Interviewer: What surface does this antibody Fv cover?

Designer: A patch of hydrophobic side chains, aspartates and exposed backbone on a polymerase nucleotidyl transferase domain-containing protein from Chlorobaculum. All structures and outcomes here are computed, not measured.

Interviewer: The target sequence is: MNIEDHLDKLNEACKRFNIRRLYLVGSFASGKNTEKSDVDFLVSFNDLSTDGIADRYFGFLDFLKEELHEDVDLIEESAIKNPFFRNSINRNRKLIYG

The starting design is: VH: DVQLVESGGGLVQPGGSLRLSCTVSGITIDYELFTWVRQAPGKGLEYIGYIVGSSRTGYADSVKGRFTISKDTSKNTVYLQMNSLRAEDTAVYYCARRESPNPPLDLWGQGTLVTVSS VL: DIQMTQSPSTLSASVGDRVTITCQSSQNTFRLGGISWYQQKPGKAPKLLIYWAIVLQSGVPSRFSGSGSGTEFTLTISSLQPDDFATYYCAGGSLSARATFGQGTKLEIK

The predicted pose of the binder on its target:
């Protein structure tokens, strides 16, 4: 899977789901991915939607799985309560939208 | 204060059906994430499935196709419809809430026992 | 899919002991960033103790702590109290939807 082939659809979906920022993180962002690697994303949402963040989160996750045909982990930035994990994930992030 | 109360458990024959209810007080269920977890006697916890928003659901492979999660916002209640029940489905069934999108199950009901036996 | 393996399956200990319970995942991925620990007493629902591997849930005594990263995580009780004899579960998996529970560790009075 090559993330660049999906950028147009990713950007359109980010607008549809009212996303503030989307990053590629983890092994796909660092280029150390294997065939068994998940595709990991870090997301933040705009708070201006009436649908609530949970419904947007799971809706966007469904889109990512369908579009990329991969196992996907989607991490909501404000939900991270472990500062060591937050620092680790931010070290090699690649901006996709925002 | 948020409370979850399960009901509808009981004795059922193999191949039968049963509907469990999780009645929620203290919050409305419209946009919250709810999870069903079961525990067979003397065994560990097993994830069953979830519902979030109006219609987004997911299920463990062990129950996919037999169990359906739904909700009725007018009654503030989440349901677990269990069909084609087997002896292996005998368990205490818990409903739990996840602070969305946070993965921990921070609020649990007291559980309702389902026994599948001839 | 991810498997969570706890050790030991049963632990005998005395009041005042320091005990550790480990949870090991089959994979080292971001999907485990939300590992949590639960306590369950007979006839009761599970109770959340720790989430994000290290964050203590409100109302949980400070003698409970979590540590670990990657594929190995630890729950520690620094000085065991009578109220702590229970079964403990770790849970991990995808942050999005599924939880995968470890098989449990029964902590018994010696």
């Amino acid at each position: 899977m090559n993330i660049e082939d999906h950028l147009d659809k990713l950007n359109e979906a980010c607008k549809r789901f009212n996303i503030r920022r989307l990053y590629l993180v983890g092994s796909f962002a660092s280029g150390k991915n294997t065939e068994k690697s998940d595709v990991d994303f870090l997301v933040s949402f705009n708070d201006l939607s009436t649908d609530g963040i949970a419904d947007r989160y799971f809706g966007f996750l469904d889109f990512l799985k369908e579009e990329l045909h991969e196992d996907v982990d989607l991490i909501e930035e404000s939900a991270i309560k472990n500062p060591f994990f937050r620092n680790s994930i931010n070290r090699n992030r690649k901006l996709i939208y925002g | 204060d948020v409370q979850l109360v399960e009901s509808g458990g009981g004795l059922v024959q193999p191949g039968g059906s049963l509907r469990l209810s999780c009645t929620v007080s203290g919050i409305t269920i419209d946009y919250e994430l709810f999870t069903w977890v079961r525990q067979a006697p003397g065994k560990g916890l097993e994830y069953i499935g979830y519902i979030v928003g109006s219609s987004r659901t997911g299920y463990a492979d062990s129950v996919k196709g037999r169990f359906t999660i739904s909700k009725d916002t007018s009654k503030n209640t989440v349901y677990l419809q269990m069909n084609s029940l087997r002896a292996e489905d005998t368990a205490v069934y818990y409903c739990a809430r996840r602070e969305s999108p946070n993965p921990p199950l921070d609020l649990w009901g007291q559980g309702t026992l389902v026994t599948v036996s001839s | 899919d991810i498997q969570m393996t706890q050790s030991p399956s049963t632990l005998s200990a005395s009041v005042g002991d320091r005990v550790t319970i480990t949870c090991q995942s089959s994979q080292n991925t971001f999907r485990l960033g939300g590992i949590s620990w639960y306590q369950q007493k007979p006839g009761k629902a599970p109770k959340l103790l720790i989430y994000w591997a290290i964050v203590l849930q409100s109302g949980v005594p400070s003698r409970f702590s979590g540590s670990g990263s990657g594929t190995e995580f630890t729950l520690t009780i620094s000085s065991l109290q009578p109220d702590d004899f229970a079964t403990y579960y770790c849970a991990g998996g995808s942050l999005s939807a599924r939880a995968t529970f470890g098989q449990g560790t029964k902590l018994e009075i010696k």

Numbering runs sequentially along each chain. Binder residues are marked heavy or light; the rest are the target's. What about proline in place of heavy Arg56, isoleucine in place of light Phe30 and phenylalanine in place of light Ser96?

Designer: This variant is expected to be a far weaker binder, with no reliable pose. Proline cannot keep the CDR-H2 arginine's salt bridges to Asp55 and Asp62, which may contribute.

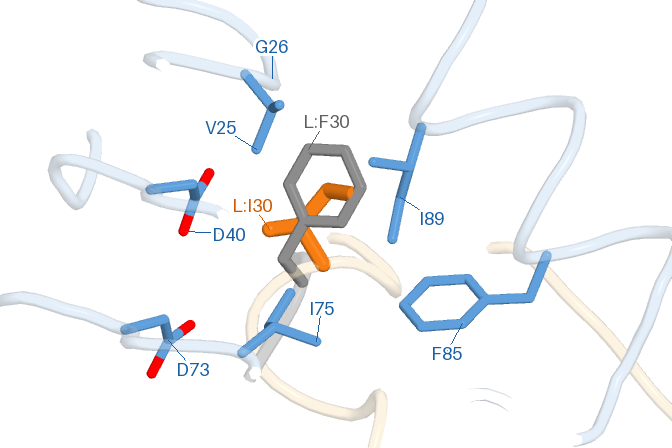
Isoleucine in place of light Phe30 near target Phe85 and Ile89, with the old side chain gray, the new orange and the target blue. Here and below, any dashes link polar atoms that lie close in one sampled model; the text goes by what most predictions agree on, which may be fewer bonds.

Interviewer: And valine in place of light Phe30, tyrosine in place of light Trp52 and glycine in place of light Ser94?

Designer: They are predicted to impair binding severely. All three side chains shrink, possibly costing packing around Phe85, but the pose is too uncertain to tell.

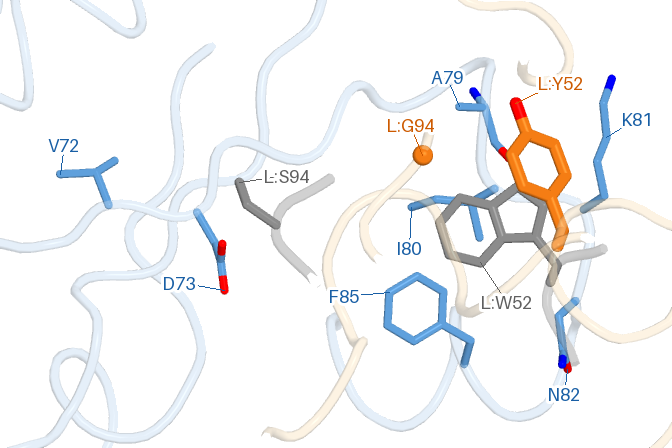
Tyrosine in place of light Trp52 and glycine in place of light Ser94, near target Asp73 and Lys81.

Interviewer: Glycine in place of light Arg31, glutamine in place of light Trp52 and arginine in place of light Ser94?

Designer: These are predicted to improve binding, giving a new running best. CDR-L1 loses its salt bridge to Asp38, but the CDR-L3 arginine pairs with both Asp38 and Asp73. In CDR-L2, glutamine packs less than tryptophan but hydrogen-bonds to the backbone of Lys81 and Asn82 as well as Ala79.

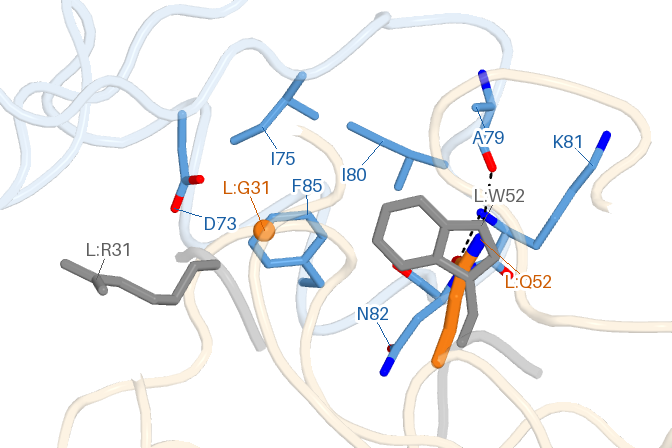
Glutamine in place of light Trp52 and glycine in place of light Arg31, near target Ala79, Asn82 and Phe85.

Interviewer: From there, aspartate in place of both light Gly31 and light Leu32, with leucine in place of light Gln52?

Designer: A much weaker binder is expected, with no dependable placement. Leucine's side chain cannot hydrogen-bond, and the acidic target may repel the aspartates.

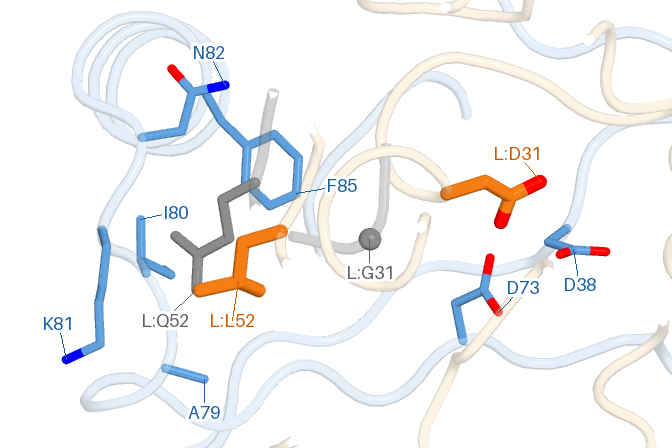
Leucine in place of light Gln52 and aspartate in place of light Gly31, near target Asp38 and Asn82.

Interviewer: Tryptophan in place of heavy Val52, leucine in place of heavy Arg56 and tyrosine in place of light Arg94?

Designer: That is predicted to impair binding greatly. Salt bridges to Asp38, Asp62 and Asp73 vanish, a likely cause, and tryptophan meets Tyr57 where valine met Phe58.

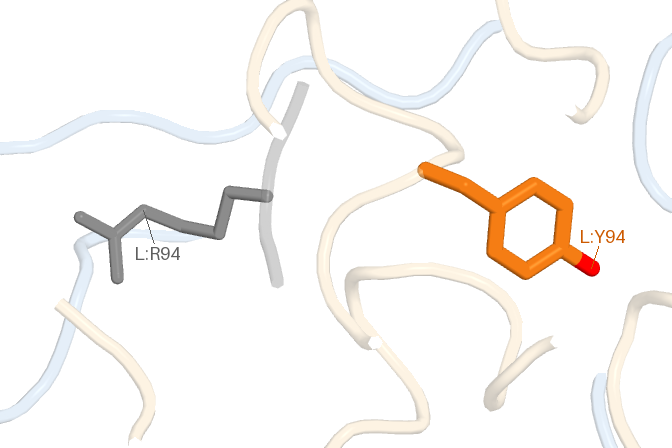
Tyrosine in place of light Arg94, with the old binder overlaid on the new pose.

Interviewer: Glutamate in place of light Gly31, aspartate in place of light Leu32 and serine in place of light Ile54?

Designer: This is expected to be a weaker binder. Glutamate sits near the like-charged Asp40, and serine trades CDR-L2 packing against Asn82 and Phe84 for a hydrogen bond to Asn82. A salt bridge gained between heavy Arg56 and Asp55 apparently cannot compensate.

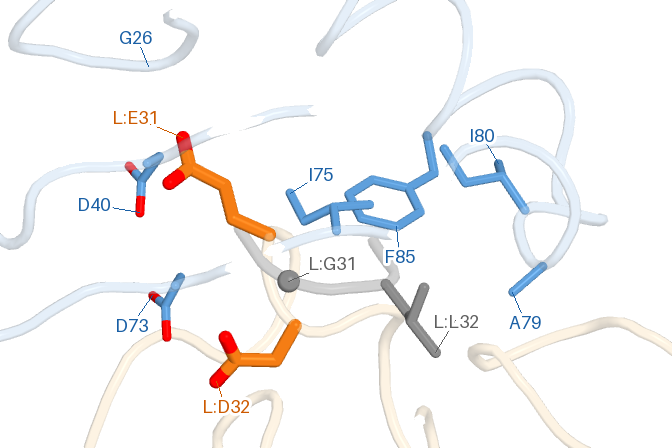
Glutamate in place of light Gly31 and aspartate in place of light Leu32, near target Asp40 and Phe85.

Interviewer: Glycine in place of heavy Asn102 and aspartate in place of light Phe30?

Designer: The pair is predicted to impair binding. CDR-H3 loses a hydrogen bond and packing with Tyr57. Aspartate keeps Phe85 but loses Gly26 and Ile89, and its charge probably suits this hydrophobic spot poorly.

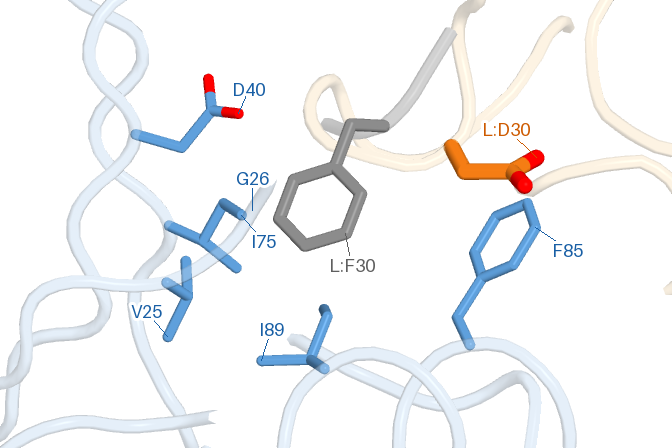
Aspartate in place of light Phe30, near target Gly26, Phe85 and Ile89.

Interviewer: Phenylalanine in place of light Gly31, glutamate in place of light Gln52 and histidine in place of light Arg94?

Designer: A weaker binder is expected. Phenylalanine settles against Asp73, Ile75 and Phe85, but histidine forfeits both salt bridges and glutamate loses the Ala79 hydrogen bond. Those losses seem to dominate.

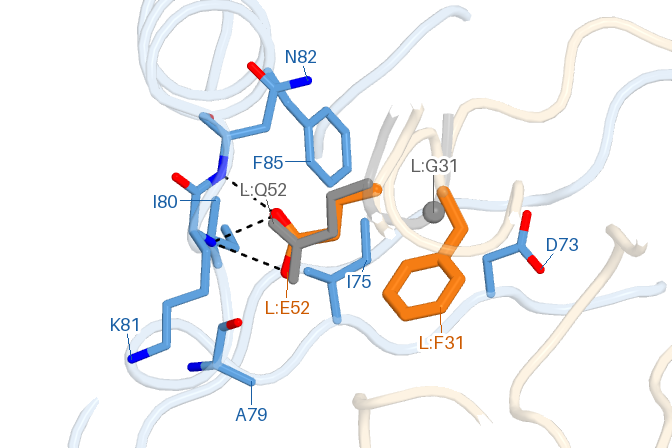
Glutamate in place of light Gln52 and phenylalanine in place of light Gly31, near target Ile75 and Ala79.

Interviewer: Tyrosine in place of light Leu32, serine in place of light Ile54 and glycine in place of light Arg94?

Designer: These are predicted to impair binding. Tyrosine finds no lasting partner, while the Phe84 packing and the bridges to Asp38 and Asp73 disappear. New hydrogen bonds from heavy Asn102 to the Leu74 and Glu76 backbone appear insufficient.

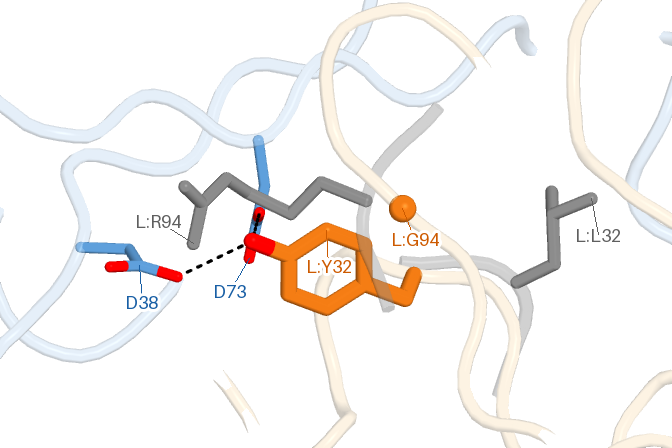
Tyrosine in place of light Leu32 and glycine in place of light Arg94, near target Asp38 and Asp73, with the old binder overlaid on the new pose.

Interviewer: Tryptophan in place of light Phe30, arginine in place of light Leu32 and lysine in place of light Gln52?

Designer: This variant is expected to be a far weaker binder. Losing glutamine's amide may matter, but there is no trustworthy pose to explain the drop.

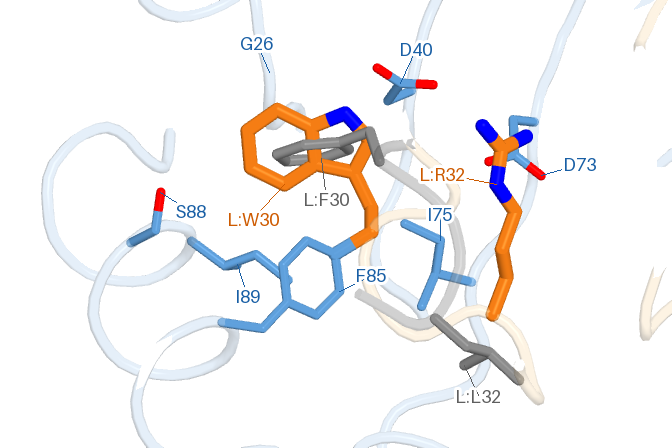
Tryptophan in place of light Phe30 and arginine in place of light Leu32, near target Phe85 and Ile89.

Interviewer: Phenylalanine in place of heavy Val52, lysine in place of light Phe30 and arginine in place of light Tyr51?

Designer: Together they are predicted to impair binding. Lysine bridges to Asp38 but abandons Phe85 and Ile89. The framework arginine only grazes Lys81, where tyrosine rested. The new phenylalanine keeps contact with Phe58, but heavy Leu33 loses it.

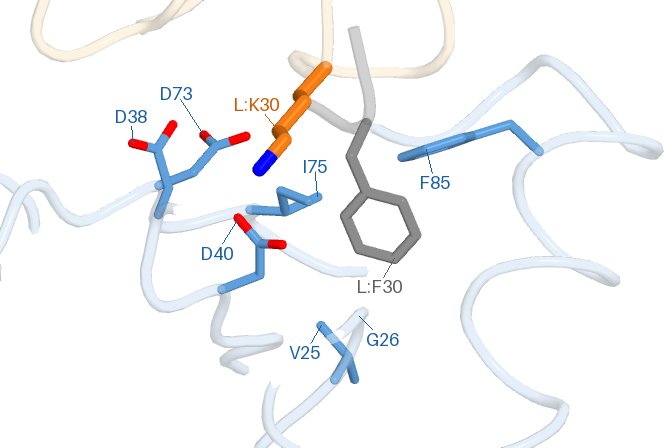
Lysine in place of light Phe30, near target Asp38 and Phe85.

Interviewer: Phenylalanine in place of heavy Pro101, isoleucine in place of light Phe30 and tyrosine in place of light Gly31?

Designer: This is expected to be a stronger binder and becomes the running best. The CDR-H3 phenylalanine lies against Ile53, Tyr57 and Glu76, isoleucine retains Phe85 and Ile89, and tyrosine covers Asp73 and Ile75, which glycine hardly reached. Fuller packing plausibly helps, though no mutation can be credited alone.

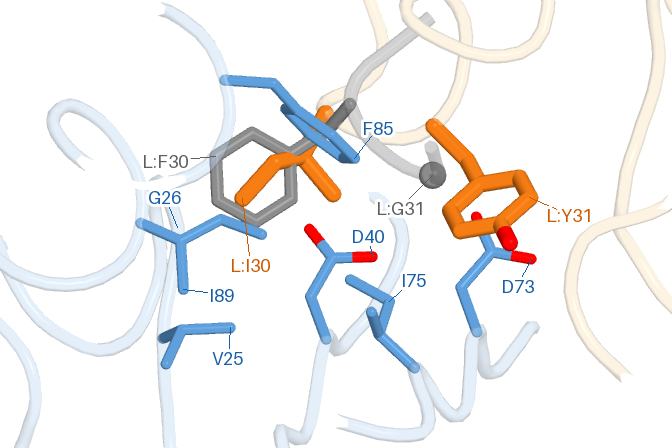
Isoleucine in place of light Phe30 and tyrosine in place of light Gly31, near target Asp73, Ile75 and Phe85.

Interviewer: Serine in place of heavy Asn102 and phenylalanine in place of light Tyr51?

Designer: Predicted binding is about unchanged, so the running best stays. The asparagine only brushes Ala79 by now, and phenylalanine still leans on Lys81, suggesting tyrosine's hydroxyl is dispensable.

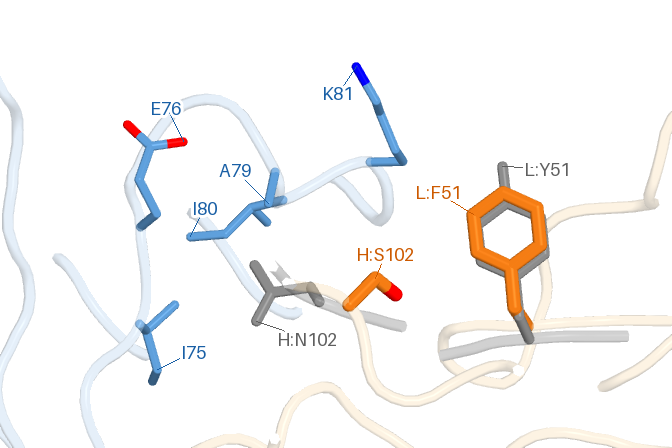
Phenylalanine in place of light Tyr51 and serine in place of heavy Asn102, near target Ala79 and Lys81.

Interviewer: Arginine in place of heavy Gly53 and serine in place of light Ile54?

Designer: They are predicted to impair binding sharply. The CDR-H2 arginine touches Asp55 without a salt bridge, serine again gives up Phe84, and light Tyr31 leaves Asp73. With packing gained elsewhere, the contacts don't fully explain so large a drop.

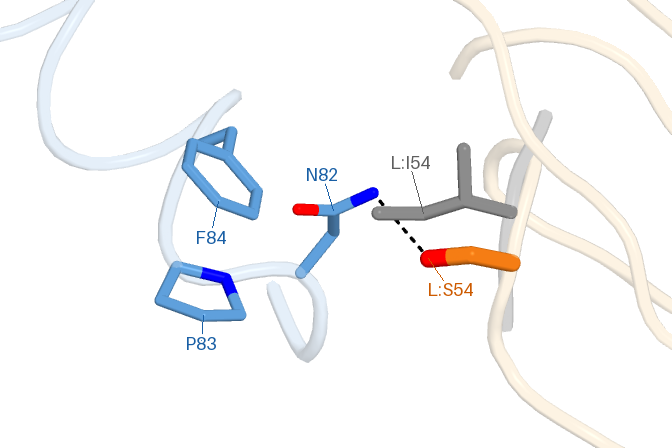
Serine in place of light Ile54, near target Asn82 and Phe84.

Interviewer: Aspartate in place of heavy Tyr31 and leucine in place of heavy Ser100?

Designer: A stronger binder is expected, and both mutations join the running best. The CDR-H1 aspartate hydrogen-bonds to the backbone of Gly52, Ile53 and Ala54. A helix begins there, and its free amides may welcome a carboxylate despite nearby Asp51. Leucine adds CDR-H3 packing against Ile53, Ala54 and Phe58, where serine had no stable contact.

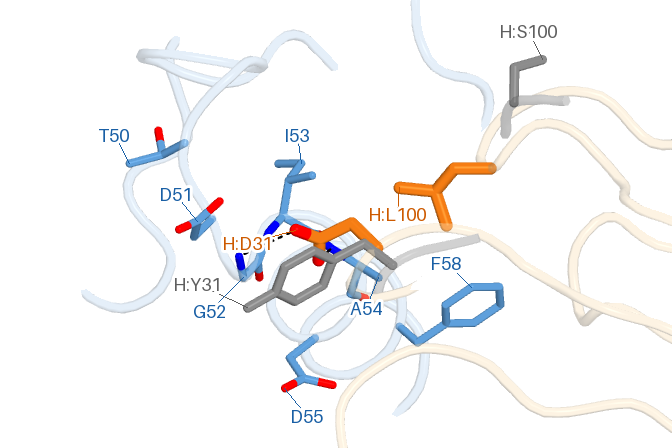
Aspartate in place of heavy Tyr31 and leucine in place of heavy Ser100, near target Gly52, Ile53, Ala54 and Phe58.

Interviewer: Arginine in place of heavy Pro103 and tyrosine in place of light Ile30?

Designer: Little change in binding is predicted, and neither is kept. That CDR-H3 position stays unengaged. Tyrosine exchanges Asp40 and Ile89 for Ser88 and a hydrogen bond to the Phe84 backbone, while CDR-L3 loses Asp71 and Ile75.

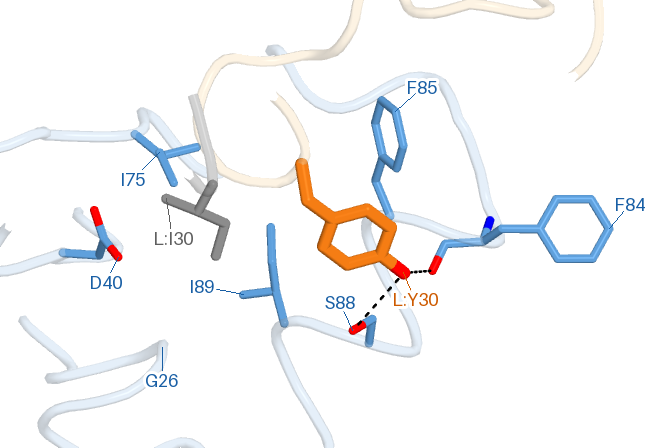
Tyrosine in place of light Ile30, near target Phe84, Phe85 and Ser88.

Interviewer: Glycine in place of light Tyr31 and serine in place of light Leu95?

Designer: Binding is expected to stay similar, so the running best stands. The CDR-L3 serine hydrogen-bonds to Tyr57, Asp73 and the Leu74 backbone, perhaps offsetting the packing lost with the larger side chains.

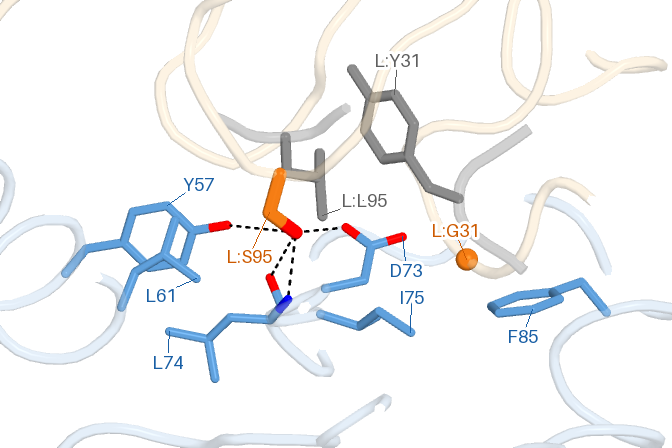
Serine in place of light Leu95 and glycine in place of light Tyr31, near target Tyr57, Asp73 and Leu74.

Interviewer: Which design is best overall?

Designer: The one carrying heavy Asp31, Leu100 and Phe101 with light Ile30, Tyr31, Gln52 and Arg94. It is expected to be a far stronger binder than the start, with a confidently modelled interface.

Its sequence is: VH: DVQLVESGGGLVQPGGSLRLSCTVSGITIDDELFTWVRQAPGKGLEYIGYIVGSSRTGYADSVKGRFTISKDTSKNTVYLQMNSLRAEDTAVYYCARRELFNPPLDLWGQGTLVTVSS VL: DIQMTQSPSTLSASVGDRVTITCQSSQNTIYLGGISWYQQKPGKAPKLLIYQAIVLQSGVPSRFSGSGSGTEFTLTISSLQPDDFATYYCAGGRLSARATFGQGTKLEIK

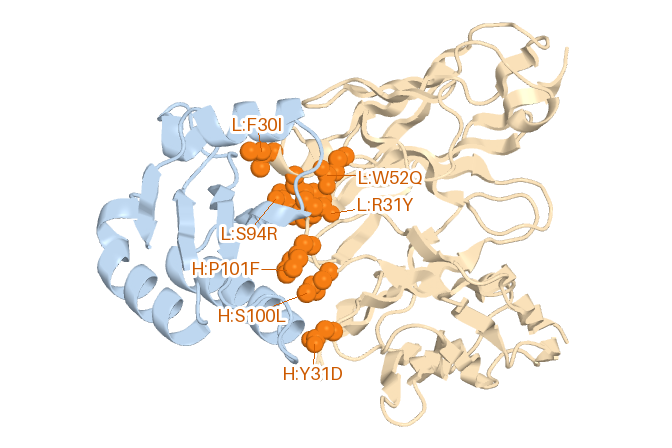
The final complex, with the target pale blue, the binder pale orange and mutated side chains as orange spheres.

Interviewer: What does this target want from a binder?

Designer: The mutations come in groups, so individual roles are inferred. The predictions favor arginine at light 94, facing Asp38, Asp71 and Asp73, and at heavy 56, facing Asp62. They favor hydrophobic side chains at heavy 100 and 101, around Ile53, Tyr57 and Phe58, at light 30 against Phe85 and Ile89, and at light 54 against Phe84, plus a ring at light 51 against Lys81. Exposed target backbone suits hydrogen-bonding partners such as light Gln52 and heavy Asp31.

They disfavor variants that remove those arginines, replace that glutamine, put a charge at light 30, add acids at light 31 and 32, or shrink light Ile54 to serine.